Side-chain swaps in a nanobody against an actinomycete carboxymethylenebutenolidase

The nanobody covered a patch of Actinomycetes carboxymethylenebutenolidase where a helix bearing acidic side chains lay beside a β-strand, with a short loop between them and several arginines nearby. All structures and binding effects described here came from calculation, not experiment.

Target sequence: MTAVQGTDVDIRTEDGTADAYLAHPGDGQARPAVLFYMDAFGLRPQLRSMADRLAAAGYTVLVPNVFYRHGRAPVVELPEFIDAAARPGLFARLGPLIGELTPEVSMRDAGAFLRWLAECPVAADGPVAVTGYCMGARLALFTAGTYPARVAAAAGFHGGRLATETPDSPHLVAGHVTAELYFGHADQDPSLPPEQIARLEDALTAAGVRHRCEVYTGAPHGYTQADTAEYHEEAAERHWAALLDLLKRTF

Starting nanobody: QVQLVESGGGSVQAGGSLRLSCAASGTLSDFYAVGWFRQAPGKEREGVAALRTLVGKTYYADSVKGRFTVSLDNAKNTVYLQMNSLKPEDTALYYCAAGEWGGGPILGPEGYDYWGQGTQVTVSA

The predicted pose of the binder on its target:
């Protein structure tokens, strides 16, 4: 197993400069690329550790700070461990930032991230995979539908608001998706009620998208995040198995 | 490797009923879809009924709508096909199938990865 190298990089976008974490095997060989969309808490040691785990498995992983318009990560002060008492205050501060990531804004950024990977010496030529967590699951689905030639596979975990009734809902891009999709939904997640799960599944089925959606019984929203009270080790390991299997089928 | 085993086939007069069962060595609710297909002599295999396991939604061929019902019993890990008002044209070898992935036609065989050996249904006039 080759040692993992992690590097902070800057990505030019139309709206500014996005700081990002790049993780890859240290042998310098070009590897299949993964675009990793953060949860709302943002780029932090937990996400760097997750990117390193993917890099140890043989992938080049880019984790952009999607809140870069508000500063370099961290864009809000975070405790080392995010307990249940801290969450309401953090989401009150992060909510407006999340709201600014409309499909137009976030997909303009996605184009820049994908272009950066196409020029990256340690990223293999060809389409990439995308993985995303919480709000990042929305971004992963949007990216797969907006840039179908650049995305071979996409996965979303404990995503919310994936199939709303509003015109900006990510499930509405299903007709443009050519990637294989996987979703590991949290159980009893208020942000993704059963009617949204059904609507997403229906949209993917109707569009002929190769996909699999699962609900991880007992796993709350945020189940992959070991620096939070929502961490659920069994579900987090299930997500790793599903994600790595998807990547192996893809590359 | 998942094995599927059908049972409940047999002979019945037109207008009668039969209930097919399919047992599986793997958990059926872990598949994207489970379904029933049939093949009459000299014809291509056709989808009859299917169920998407996550949301419980069911699909039926036009020729069987209102007469056949597909269901999944998670506690028994068994998928059923209740066939009512049977017609001679329902005579066929009936297969249980399970598919891991969405993306193909739900009643199309190309979306299914595992197949049973089939159980014969014969409907006499």

Residues are numbered sequentially along each chain, without an antibody numbering scheme. The target's helix presented Ile197, Ala198, Glu201, Asp202 and Thr205, while its loop and strand ran from Gly208 to Val215, with Glu180 and Arg249 nearby. The nanobody met this patch with CDR1 (Asp30, Tyr32), CDR2 (Arg52, Leu54, Val55, Lys57) and CDR3 (Trp101, Gly102, Gly103). Each design was built on and compared with the best so far, called the working design.

1. R52Y with G103R was predicted to be severely damaging. In CDR2, Arg52 had formed a salt bridge with the target's Asp202, hydrogen-bonded to Thr205 and rested on Glu201. In CDR3, Gly103 had made a backbone hydrogen bond with the target's Val209. No reliable binding mode emerged, and the two swaps could not be assessed separately.

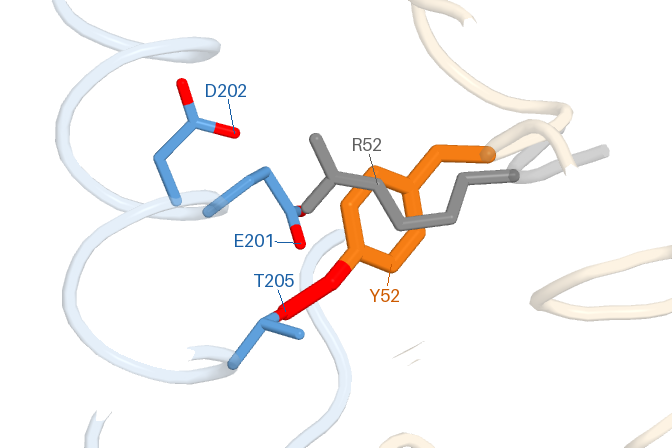
R52Y beside the target's Glu201, Asp202 and Thr205, with the old side chain gray, the new one orange and target residues blue. Here and below, any dashes link polar atoms that lie close in one sampled model; some don't hold up in repeat predictions, and the text doesn't count them.

2. W101F with G103R underperformed badly in silico. Trp101 in CDR3 had spread across the target's Glu180, Arg210, His211, Arg212 and Arg249. The pair shrank that ring and put a long, positive side chain near an already basic surface, and the nanobody could no longer be placed with confidence.

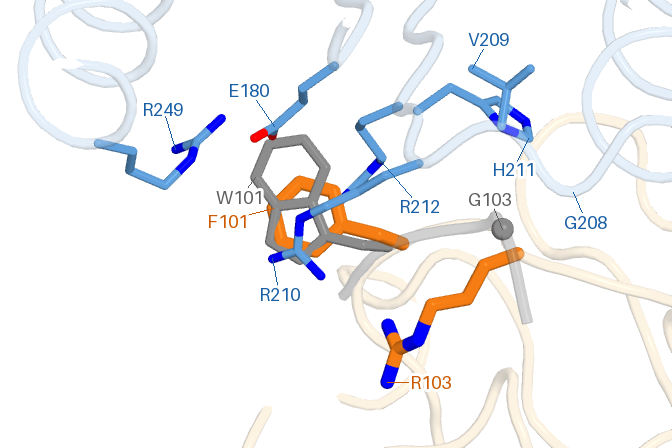
W101F and G103R with the target's Glu180, Gly208 through Arg212, and Arg249.

3. V55T with G103R also fell far short of the starting design in silico. Val55 in CDR2 had lain against the target's Ala198, and threonine offered a similar shape with a hydroxyl. The complex was again uncertain. G103R, common to every design so far, was the likely cause on this background.

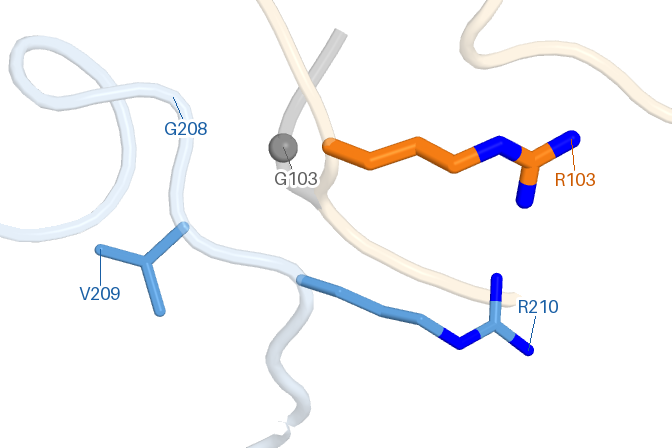
G103R beside the target's Gly208, Val209 and Arg210.

4. W101F alone was predicted to be advantageous and entered the working design. Phe101 gave up tryptophan's contacts with the target's Glu180 and His211 but stayed against Arg210, Arg212 and Arg249, while the nanobody's Asp30 drew near the like-charged Glu214. Aromatic rings pair well with arginine, and the smaller ring may have fitted more easily, although the contacts did not explain the gain. This result implicated G103R in design 2.

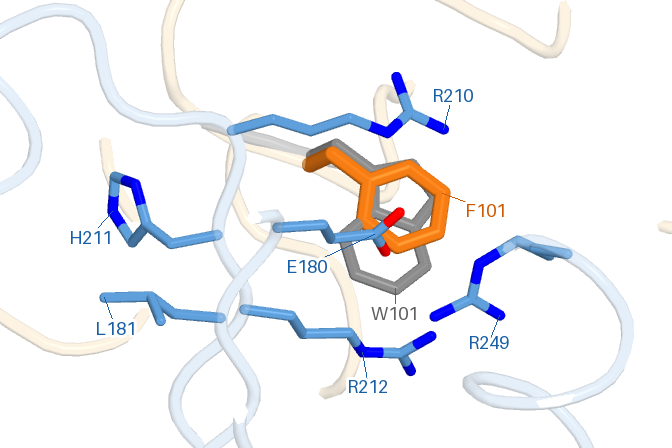
W101F among the target's Glu180, Leu181, Arg210, His211, Arg212 and Arg249.

5. R52Y by itself underperformed the working design by a wide margin in silico. Arg52 had by now formed salt bridges with both Glu201 and Asp202 of the target, and with tyrosine no dependable complex was found. Either the lost charge or the rigid, bulky ring could have been responsible.

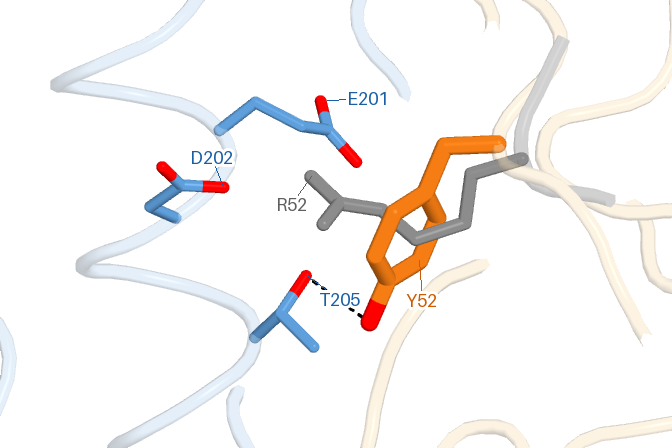
R52Y facing the target's Glu201, Asp202 and Thr205.

6. R52L with I106V outperformed the working design in silico, and both swaps were kept. Leu52 surrendered the salt bridges and only grazed the target's Glu201 and Thr205. Val106 in CDR3 brushed Thr205, where isoleucine had made no lasting contact. The nanobody's Gly103 regained its backbone bond to Val209, Asp30 moved away from Glu214, and Leu54 came off Glu201. Neither swap could be credited alone, but positive charge at 52 was evidently dispensable here, suggesting that tyrosine's shape had been the problem.

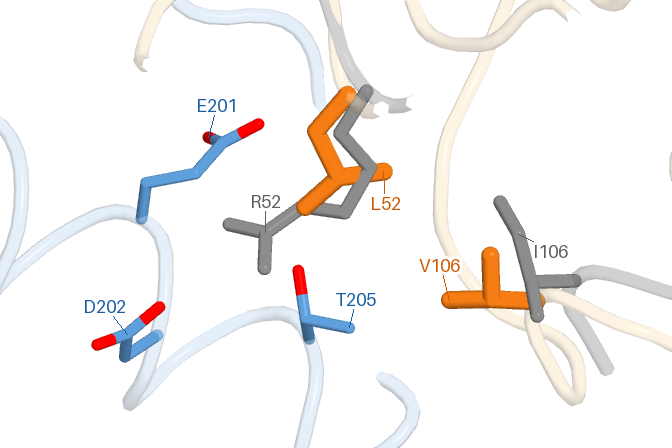
R52L and I106V with the target's Glu201, Asp202 and Thr205.

7. For L52Y with G102V, the prediction was heavy damage. Leu52 had sat lightly on the target's helix, and Gly102 in CDR3 had hydrogen-bonded to the target's His211, backbone to backbone. The variant had no credible binding mode. Branched valine might have crowded that close approach, but tyrosine at 52 had already been harmful alone.

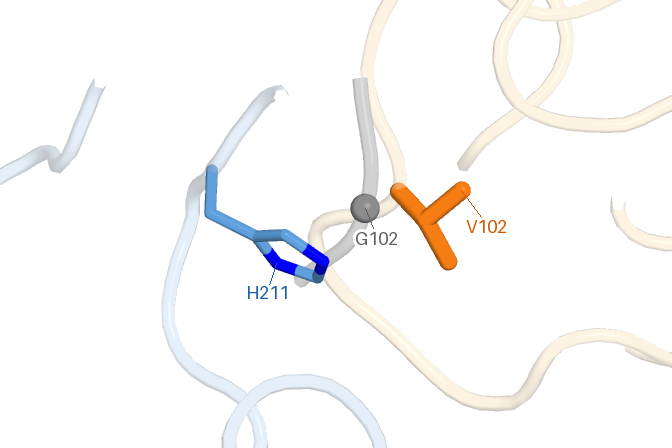
G102V beside the target's His211, overlaid on the earlier design's pose.

8. Y32T was predicted to be highly damaging. Tyr32 in CDR1 had linked the target's helix and strand, hydrogen-bonding to Thr205 while lying against His211. Threonine kept a hydroxyl but probably lacked the reach to span the two, and the modelled complex became unreliable.

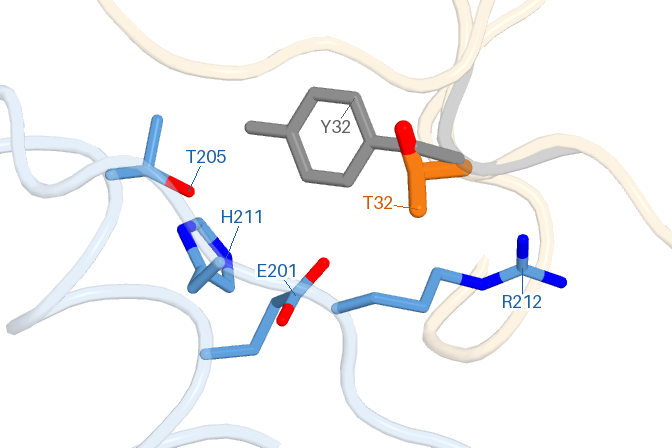
Y32T overlaid on the earlier design's pose, with the target's Glu201, Thr205, His211 and Arg212.

9. L52I with K57E underperformed sharply in silico, leaving no well-defined complex. Lys57 in CDR2 had formed a salt bridge with the target's Asp202, so glutamate would have turned attraction into repulsion. That was the more obvious explanation, though isoleucine's branching near the backbone at 52 might have contributed.

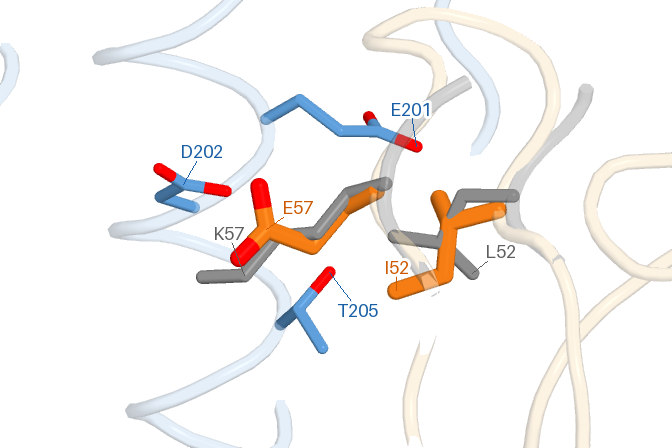
K57E and L52I overlaid on the earlier design's pose, with the target's Glu201, Asp202 and Thr205.

10. With F101P, the design dropped far below the working design in silico. Phe101 had nestled against the target's Arg210, Arg212 and Arg249, and the proline variant could not be positioned reliably. Proline removed the aromatic face and may also have bent the backbone next to Gly102.

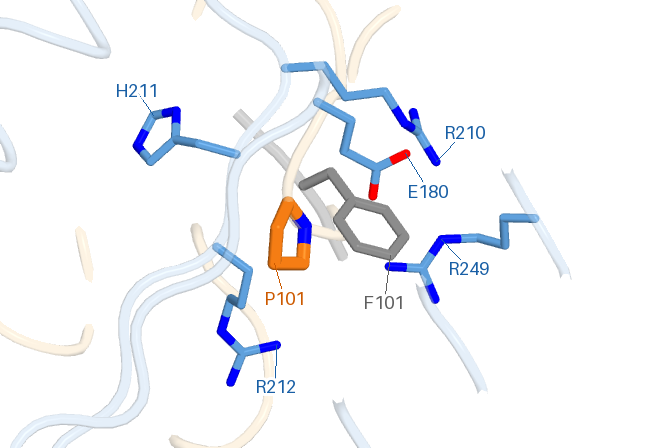
F101P overlaid on the earlier design's pose, with the target's Glu180, Arg210, His211, Arg212 and Arg249.

11. V55T with G103R, the pair from design 3, was now predicted to be advantageous and was carried forward. Thr55 kept valine's contacts with the target's Ala198 and Glu201, and the nanobody's Leu54 returned to Glu201. Arg103 lost glycine's backbone bond to Val209 and lay against the target's Arg210. Arginines can stack despite their like charges, which may have helped, but neither swap was isolated. The reversal from design 3 presumably reflected the changes at 52, 101 and 106, in a way the contacts did not reveal.

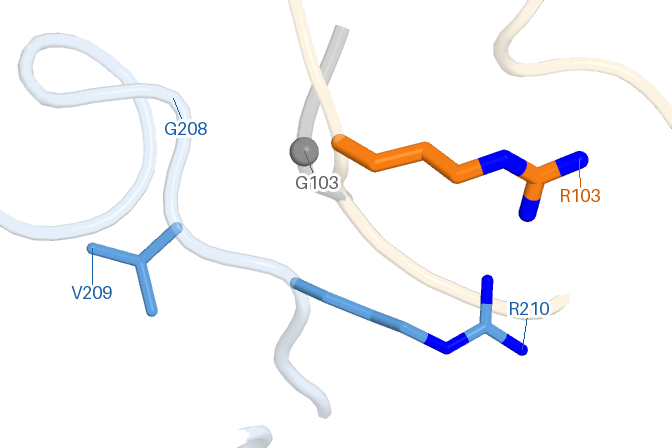
G103R next to the target's Gly208, Val209 and Arg210.

12. D30E with V106F underperformed in silico. Glu30 preserved aspartate's backbone hydrogen bond to the target's Arg212, while Phe106 pressed on Glu201 and Thr205, a larger footprint than valine's. The nanobody's Tyr32 traded its hydrogen bond to Thr205 for bonds to Glu201 and the Cys213 backbone, plus contact with Arg212, and Thr55 left Ala198 and Glu201. The new ring may have displaced its neighbours, though D30E could not be cleared.

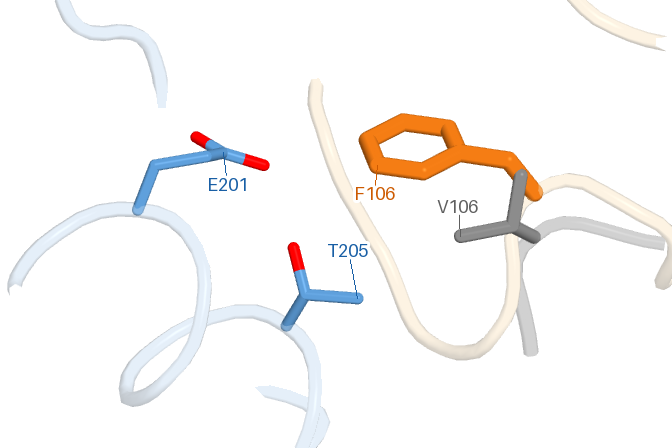
V106F beside the target's Glu201 and Thr205.

13. Severe damage was predicted for Y32A. Tyr32 had rested on the target's Glu201 and His211 and hydrogen-bonded to Thr205. Alanine offered neither ring nor hydroxyl and, like threonine, yielded no trustworthy complex, reinforcing the inference that this site needed tyrosine's reach.

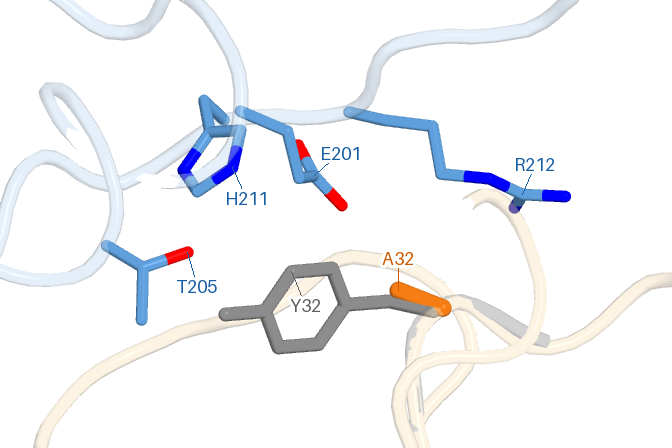
Y32A overlaid on the earlier design's pose, with the target's Glu201, Thr205, His211 and Arg212.

14. L52N with R103Y underperformed greatly in silico. Asn52 kept leucine's contact with the target's Glu201 and added a hydrogen bond, while Tyr103 stayed against Arg210 without the like-charge pairing. These seemingly favorable contacts did not explain the decline, and neither swap could be blamed alone.

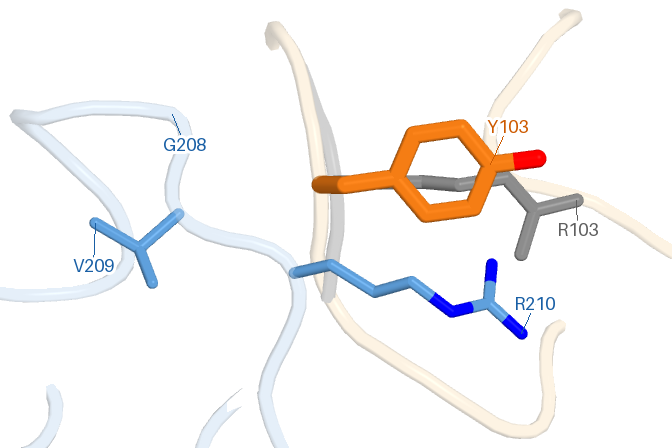
R103Y beside the target's Gly208, Val209 and Arg210.

Design 11 was the best overall, carrying R52L, V55T, W101F, G103R and I106V. It far outperformed the starting nanobody in silico, with a confidently predicted interface.

Final nanobody: QVQLVESGGGSVQAGGSLRLSCAASGTLSDFYAVGWFRQAPGKEREGVAALLTLTGKTYYADSVKGRFTVSLDNAKNTVYLQMNSLKPEDTALYYCAAGEFGRGPVLGPEGYDYWGQGTQVTVSA

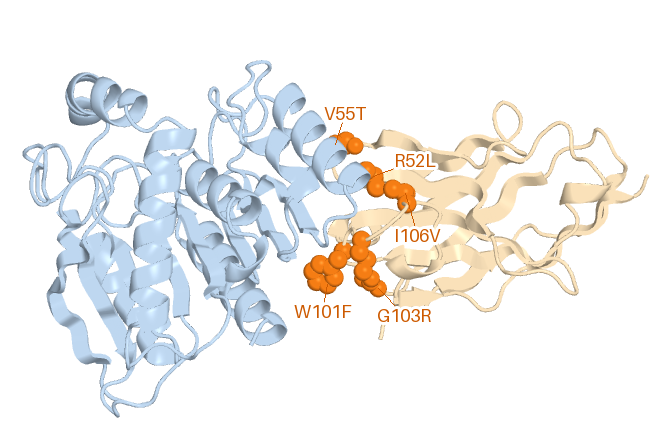
The whole final complex, with the target pale blue, the nanobody pale orange and side chains differing from the start as orange spheres.

The predictions favored a binder that spanned the target's helix and strand. The clearest preferences were tyrosine at nanobody position 32, reaching Thr205 and His211, and an aromatic ring at 101 against Arg210, Arg212 and Arg249, with phenylalanine ahead of tryptophan. Along the helix, the best model placed Leu52, Leu54 and Thr55 around Ile197, Ala198 and Glu201, with a positive Lys57 facing Asp202. Along the strand, it retained backbone hydrogen bonds from Asp30 to Arg212 and from Gly102 to His211. Arginine at 103 was favored only alongside Thr55 and after the changes at 52, 101 and 106.

The predictions argued against small residues at 32, proline at 101 and tyrosine at 52. Negative charge at 57, valine at 102 and a bulky ring at 106 were also suspect, although each was tried only with a second swap.